# Side-chain swaps in a nanobody against an Immunity protein 35 domain-containing protein

The target was a bacterial Immunity protein 35 domain-containing protein.

Target sequence: MITREQAEELVSKQVCGPHEWLPPDDEIVLVDSATIERSWGWVFFYTSRKWSETGDIQYALAGNAPVIVERDTAKLIETGTAYSAEHYIDRYELTDDPHA

Starting nanobody, numbered sequentially: EVQLVESGGGLVQAGGSLRLFCAASGFTFSDYHMAWLRQAPGKRREWVADIEDDGTTKYADSVKDRFTISRDNAKNTVSLQMNSLKPEDTAIYFCARLTYYYDSEGKPAVVTIAYWGQGTQVTVSS

Computed backbone of the complex, before any changes:
């Protein structure tokens, strides 16, 4: 069983920071204001820091699927970008698989 | 499956006009915000215009008053009318489908580009 802060660190280690496929002065950051909390855990969102600062769609990412983190197991489960976050959460809550 | 197919590009002299088209399939087109992006050689991808599911439009300052984005939900198409073209408009133009995630106050907090097409080349000669 983990805290929100521990869950944030797990996701950050997986997705955040600079990447060679990003511009050199950009990085991936979590978007804390969008984080969804549930009894079973959290859903974290991430994007380009430059998009967060500017709103300029040129910095929008492709495939930055929200990440489910289970409170009890600390398991990270990637969702998708083809549908709303609610879609993936609903499938996860019904089947334990956001892609079912 | 989701597909976006751009067309209408070509060679045009400065001051001329072109109309780009994007044919969308594999999803409920009327539910999504759509955008045009462009990428010139050696430059980063640039946002050009977007149009919300309700028809609300927004434009980059560099194309404002020269370009018009529109959509036809009956035909599943997005269009970009480009007038008063300049050599700096030379690029590959991409149609994109946007997904927005909102914070608890209803403000856009995350955007992703889930799909884009192969693009259509626009070349503006001086």
């Amino acid at each position: 069983m983990i805290t929100r802060e521990q869950a944030e660190e797990l996701v950050s280690k997986q997705v955040c920071g600079p990447h060679e496929w990003l511009p050199p002065d950009d990085e991936i950051v979590l978007v804390d204001s969008a984080t969804i909390e549930r009894s079973w855990g959290w859903v974290f969102f991430y994007t380009s820091r430059k998009w967060s600062e500017t709103g300029d769609i040129q910095y929008a990412l492709a495939g930055n699927a929200p990440v489910i983190v289970e409170r009890d197991t600390a398991k990270l489960i990637e969702t998708g970008t083809a549908y709303s976050a609610e879609h993936y959460i609903d499938r996860y809550e019904l089947t334990d698989d956001p892609h079912a | 499956e989701v597909q976006l197919v751009e067309s209408g590009g070509g060679l045009v002299q400065a001051g001329g006009s072109l109309r780009l088209f994007c044919a969308a399939s594999g999803f409920t087109f009327s539910d999504y915000h759509m955008a045009w992006l462009r990428q010139a050689p050696g430059k980063r991808r640039e946002w050009v215009a977007d149009i919300e599911d309700d028809g609300t439009t927004k434009y980059a300052d560099s194309v404002k008053d020269r370009f018009t984005i529109s959509r036809d939900n009956a035909k599943n198409t997005v269009s970009l009318q480009m007038n008063s073209l300049k050599p700096e408009d030379t690029a590959i133009y991409f149609c994109a489908r946007l997904t927005y995630y909102y914070d608890s106050e209803g403000k856009p907090a995350v955007v992703t580009i889930a799909y884009w097409g192969q693009g259509t080349q626009v070349t503006v000669s001086s």

All structures and binding effects here came from computation, not measurement.

## Step 1: T112Y

In the binder's CDR3, T112 hydrogen-bonded to target N64 and rested against T81. Scoring T112Y suggested poorer binding, so the starting design remained the template, the design to beat. The variant could not be placed reliably, but tyrosine may have been too bulky here.

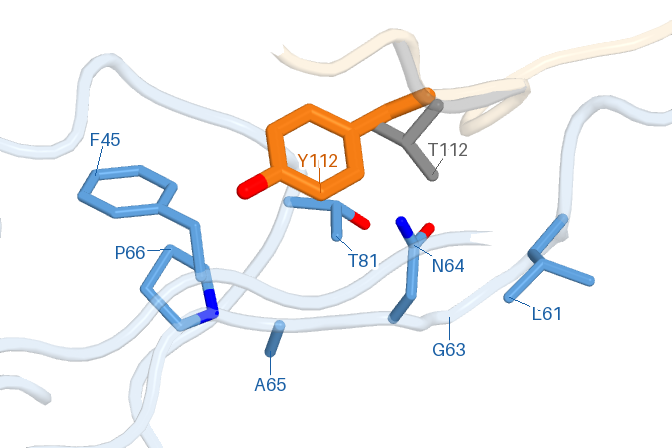
T112Y near target N64 and T81, with the old side chain gray, the new one orange and target residues blue. In every panel, a dashed line is a polar contact in that particular model; the text counts only contacts that most of the models share.

## Step 2: V111T

V111 in CDR3 sat against target W51 and A60. In silico, V111T lowered predicted affinity. Threonine kept W51 but lost A60. Since it resembles valine in shape, its hydroxyl probably suited this nonpolar patch less well than a methyl.

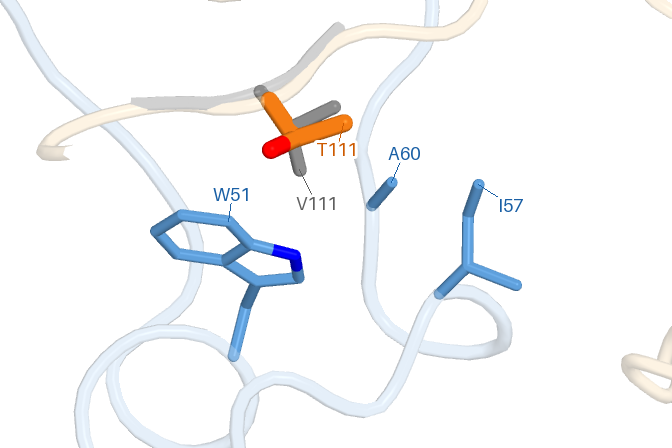
V111T beside target W51, I57 and A60.

## Step 3: P108Y/I113E

In CDR3, P108 grazed target W51, while I113 touched target A60 and shared a backbone hydrogen bond with L61. The P108Y/I113E variant was predicted to perform far worse than the template. No dependable pose emerged. A charge on a nonpolar surface was a plausible cause, though neither swap was isolated.

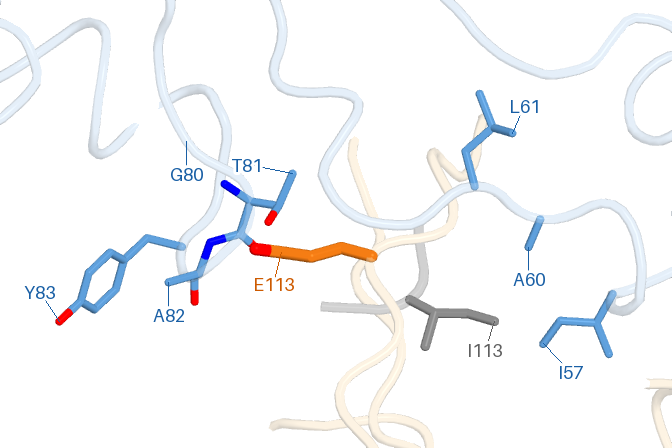
I113E overlaid on the template's pose, near target I57, A60 and L61.

## Step 4: V110Y

CDR3's V110 contacted target V31 and F45. The predicted binding outcome for V110Y was a gain, and the variant became the template. Tyrosine reached target F45, Y46, N64 and P66 and hydrogen-bonded to the N64 backbone. A broad ring with a polar tip likely filled this site more fully.

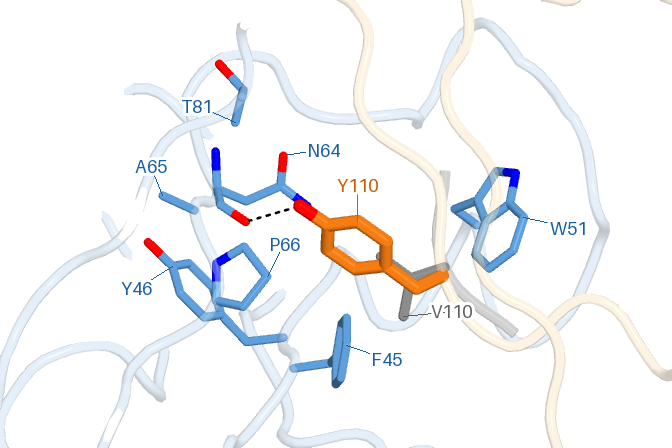
V110Y among target F45, Y46, N64 and P66.

## Step 5: R97N/Y115F

In CDR3, R97 hydrogen-bonded to the backbone of target T81 and A82, and Y115 leaned on A82. Scoring R97N/Y115F suggested weaker binding. F115 kept its contact, whereas N97 made no lasting one, so losing arginine's reach seemed the likelier cause.

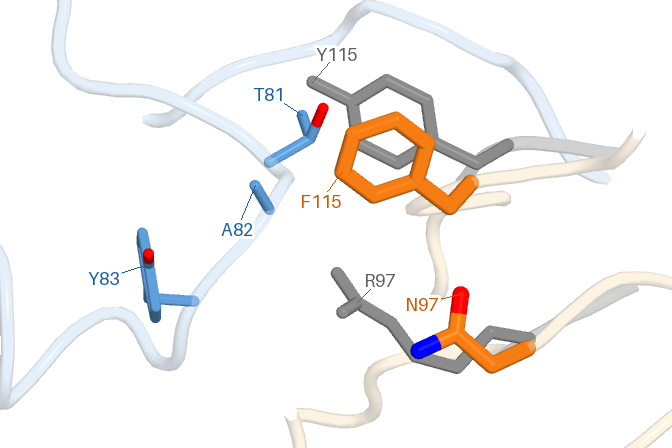
R97N/Y115F beside target T81, A82 and Y83.

## Step 6: Y110V/I113F

Binder Y110 occupied the site around target F45 and N64, and binder I113 met A60 and L61. In silico, Y110V/I113F reduced expected affinity. F113 added contacts, including target I57 and A62, but V110 lost the bond to N64. Undoing the tyrosine probably outweighed anything phenylalanine offered.

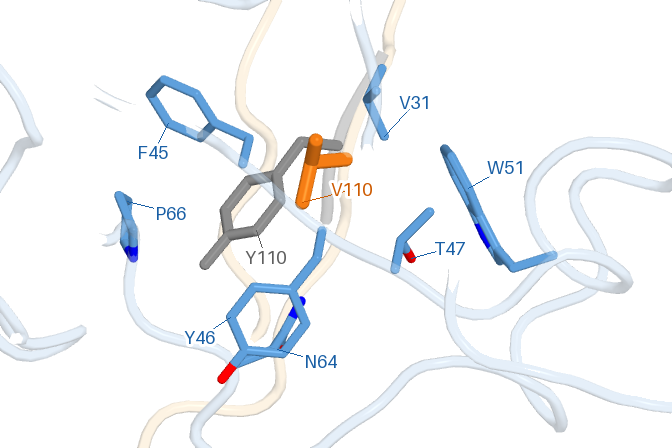
Y110V near target V31, F45 and N64.

## Step 7: Y32M/Y115L

Y32 in CDR1 only brushed target A82, Y83 and S84, while binder Y115 touched A82. The Y32M/Y115L variant was predicted to perform on par with the template and was not kept. Neither new residue held a consistent contact, suggesting that both tyrosines were peripheral.

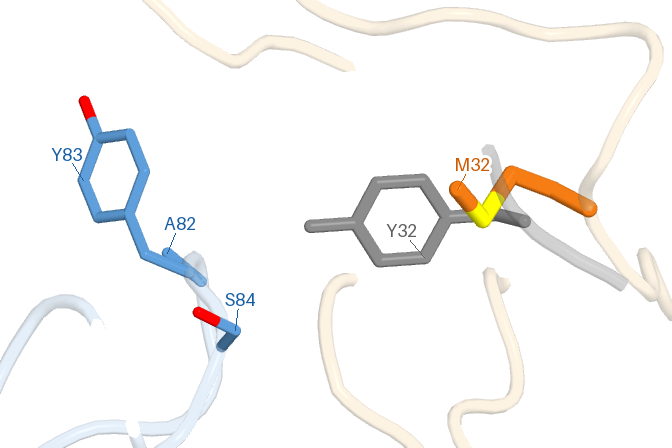
Y32M near target A82, Y83 and S84.

## Step 8: T112Q

In this template, T112 hydrogen-bonded to target N64 and the L61 backbone, and touched T81. The computed outcome for T112Q was a large loss. Glutamine traded both bonds for one to the target's Y83 backbone, the binder shifted, and its R97 lost its backbone bonds. The longer side chain apparently could not reproduce threonine's geometry.

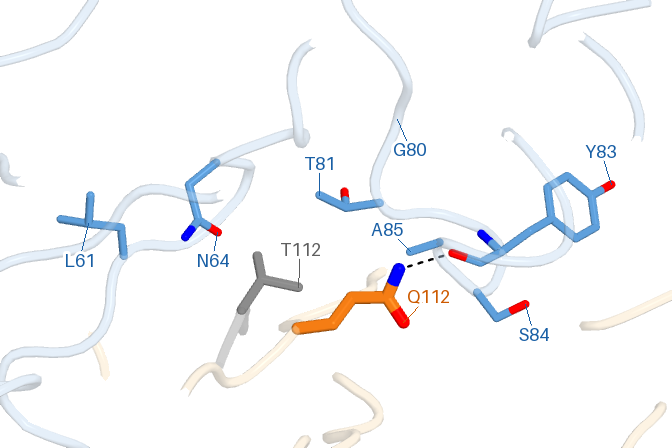
T112Q among target L61, N64, T81 and Y83.

## Step 9: V111A/I113L

Binder V111 lay against target W51 and A60, with binder I113 also on A60. Scoring V111A/I113L pointed to poorer binding. A111 lost A60, L113 added target I57 and A62, and binder R97 lost its backbone bonds. Alanine may have underfilled its patch, though leucine could have shared the blame.

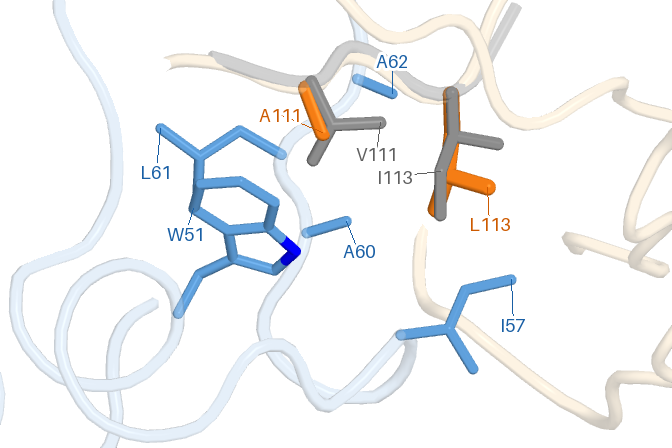
V111A/I113L beside target W51, I57, A60 and A62.

## Step 10: Y100R/I113V

CDR3's Y100 skimmed target W51 and I57, and binder I113 met A60 and L61. In silico, Y100R/I113V sharply lowered predicted affinity. Without a trustworthy pose, the contacts could not explain the drop or assign it to either swap.

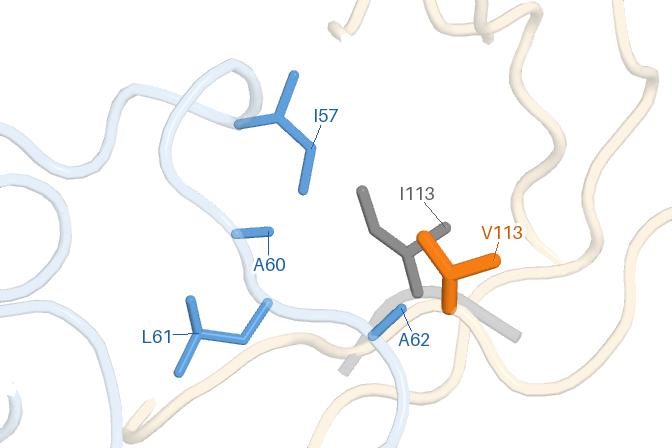
I113V near target I57, A60, L61 and A62.

## Step 11: L98D/Y110V

L98 in CDR3 rested on target I57, while binder Y110 spanned F45, Y46, N64 and P66. The L98D/Y110V variant was modelled as performing much worse than the template. Aspartate scarcely reached I57, and valine fell back to target V31 and F45. A charge beside I57 probably compounded the loss of tyrosine.

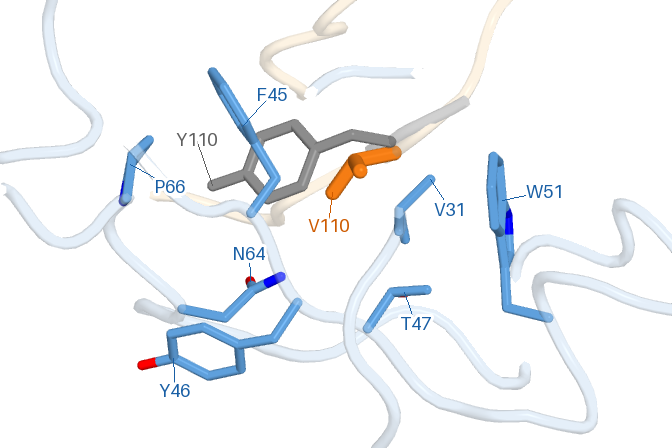
Y110V among target V31, F45, Y46 and P66.

## Step 12: D103E

D103 in CDR3 touched target S33. Relative to the template, the predicted outcome for D103E was a heavy loss. Glutamate gained a hydrogen bond to S33, while binder R97 lost its bond to target T81. These modest changes did not explain so large a drop.

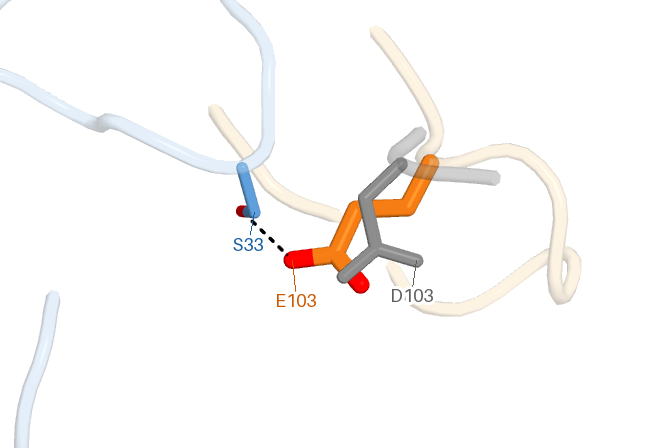
D103E beside target S33.

## Step 13: V111Q

Binder V111 contacted target W51 and A60, and its backbone hydrogen-bonded to N64. Scoring V111Q suggested far poorer binding. Its placement was uncertain, but as with threonine, polarity likely suited the patch badly, this time with extra length to accommodate.

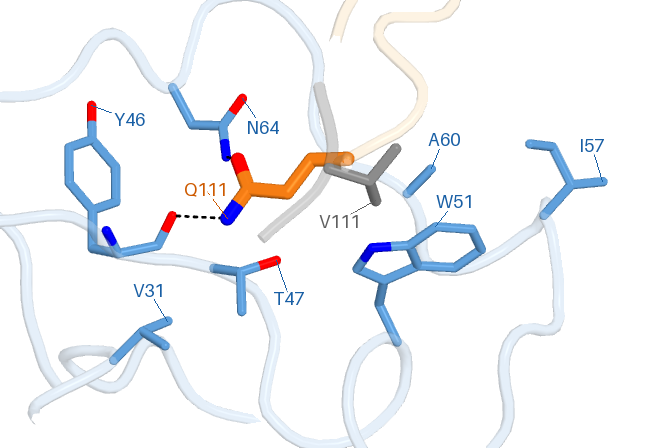
V111Q near target W51, A60 and N64.

## Step 14: T112L

Binder T112 linked to target L61 and N64 through hydrogen bonds. In silico, T112L cut expected affinity steeply. Leucine kept only the contact with target T81, the pose moved, and binder R97 lost its backbone bonds. The missing hydroxyl and added bulk may both have mattered.

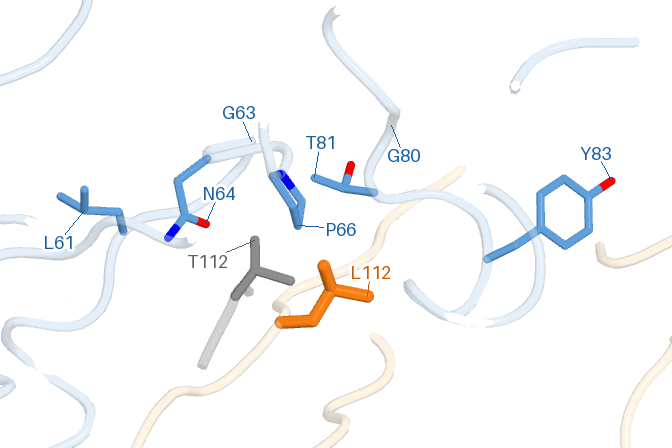
T112L among target L61, N64 and T81.

## Step 15: A109N/T112L

CDR3's A109 lightly touched target V31, S33, A34, T47 and W51, while binder T112 bonded to L61 and N64. The A109N/T112L variant was predicted to fare far worse than the template. No reliable pose was found. T112L alone had been very costly, so little could be inferred about asparagine.

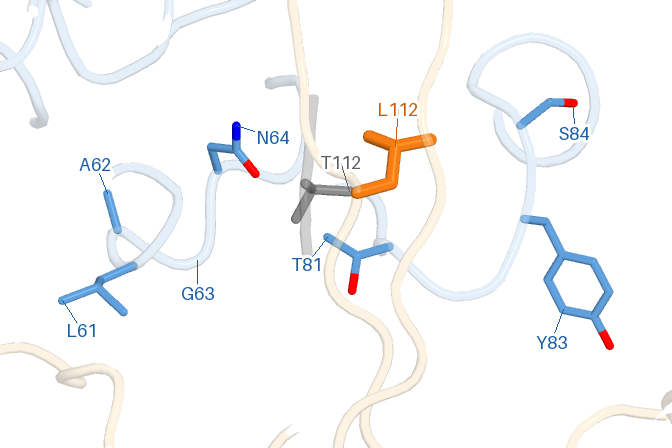
T112L near target L61, G63, N64 and T81.

## Step 16: Y32F/T112A

Binder Y32 lay at the edge of target A82, Y83 and S84, and binder T112 held L61 and N64. The computed binding outcome for Y32F/T112A was a large loss. The pose was unresolved. Since position 32 had seemed tolerant, alanine was the likelier culprit, hinting that small size could not replace threonine's hydroxyl.

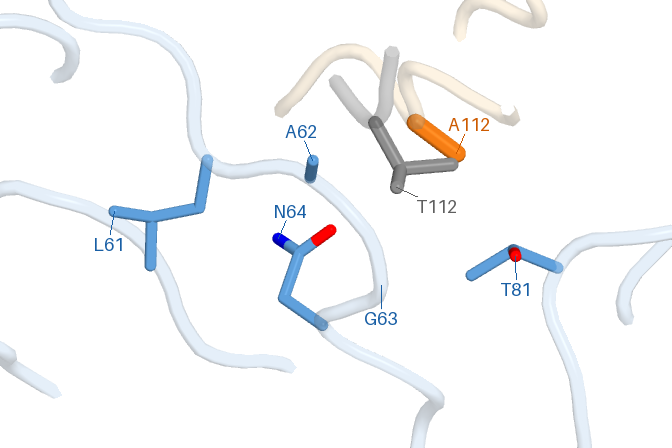
T112A beside target L61, N64 and T81.

## Step 17: D103L

Binder D103 sat against target S33. Scoring D103L suggested weaker binding. Leucine kept S33 and added target A34, so the contacts again offered no clear reason. Aspartate might have helped shape the loop.

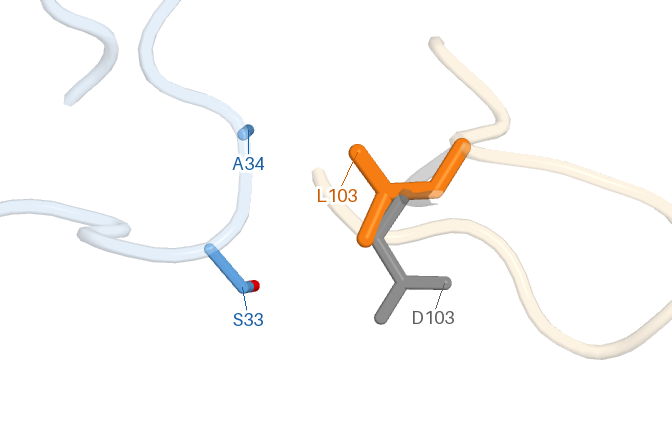
D103L beside target S33 and A34.

## Step 18: L98I/A109Y

Binder L98 contacted target I57, while binder A109 only grazed the surface around A34. In silico, L98I/A109Y raised predicted affinity, and both swaps entered the template. I98 retained I57, and Y109 settled against A34. Binder Y101 gained a bond to the target's A85 backbone while giving up other contacts. The new ring may have filled spare room, but neither swap was tested alone.

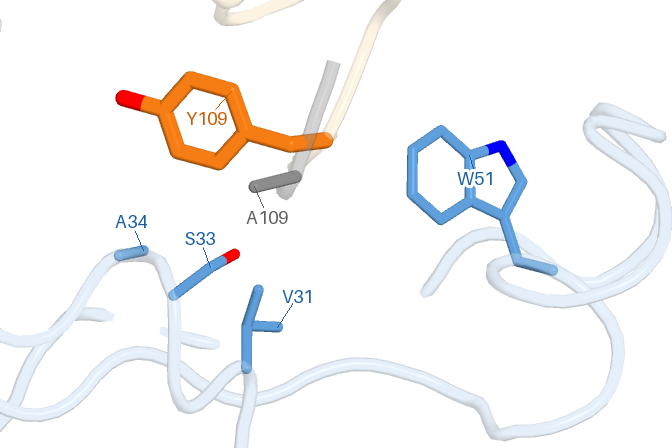
A109Y near target V31, S33, A34 and W51.

## Step 19: I98F/Y110V

Binder I98 touched target I57, and binder Y110 lay against F45, N64 and P66. The I98F/Y110V variant was predicted to perform far worse than the template. It could not be positioned with confidence. Removing tyrosine probably hurt again, and phenylalanine may have crowded I57.

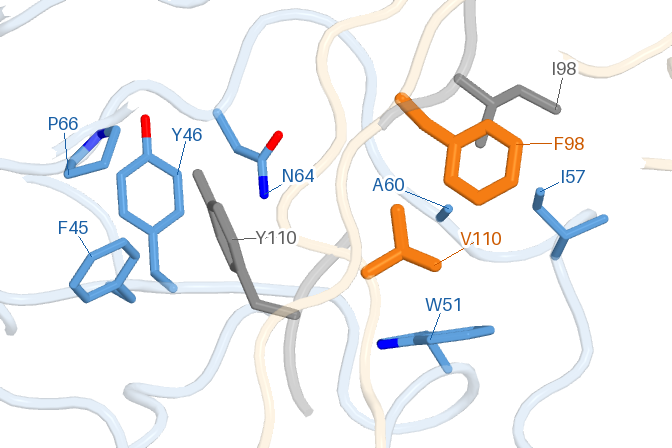
I98F/Y110V among target F45, I57, N64 and P66.

## The resulting design and the target's preferences

The best design was L98I/A109Y/V110Y. It was predicted to bind far better than the start, with moderate confidence in its modelled interface.

Final sequence: EVQLVESGGGLVQAGGSLRLFCAASGFTFSDYHMAWLRQAPGKRREWVADIEDDGTTKYADSVKDRFTISRDNAKNTVSLQMNSLKPEDTAIYFCARITYYYDSEGKPYYVTIAYWGQGTQVTVSS

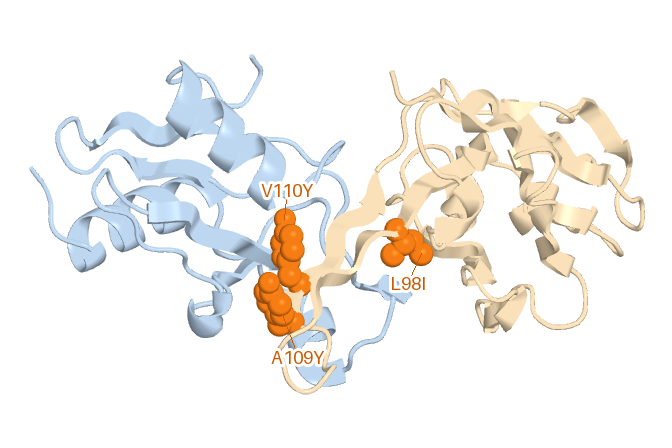
The whole complex, target pale blue and binder pale orange, with L98I/A109Y/V110Y as orange spheres.

The predictions favored an interface built on CDR3 positions 110 to 113. Tyrosine at 110, the only swap to help on its own, covered target F45 and P66 and bonded to the N64 backbone. Position 111 suited nonpolar valine against target W51 and A60, and 112 suited threonine, compact and able to bond to target N64. Isoleucine at 113 met target I57, A60 and A62 while pairing backbones with L61 and G63, although its replacements were only tried alongside other swaps.

Around that core, the predictions favored arginine at 97 reaching the target's T81 and A82 backbone, aspartate at 103, and isoleucine at 98 together with tyrosine at 109, against target I57 and A34 respectively. They argued against polar residues at 111, replacing binder T112 or D103, and shrinking 110 back to valine.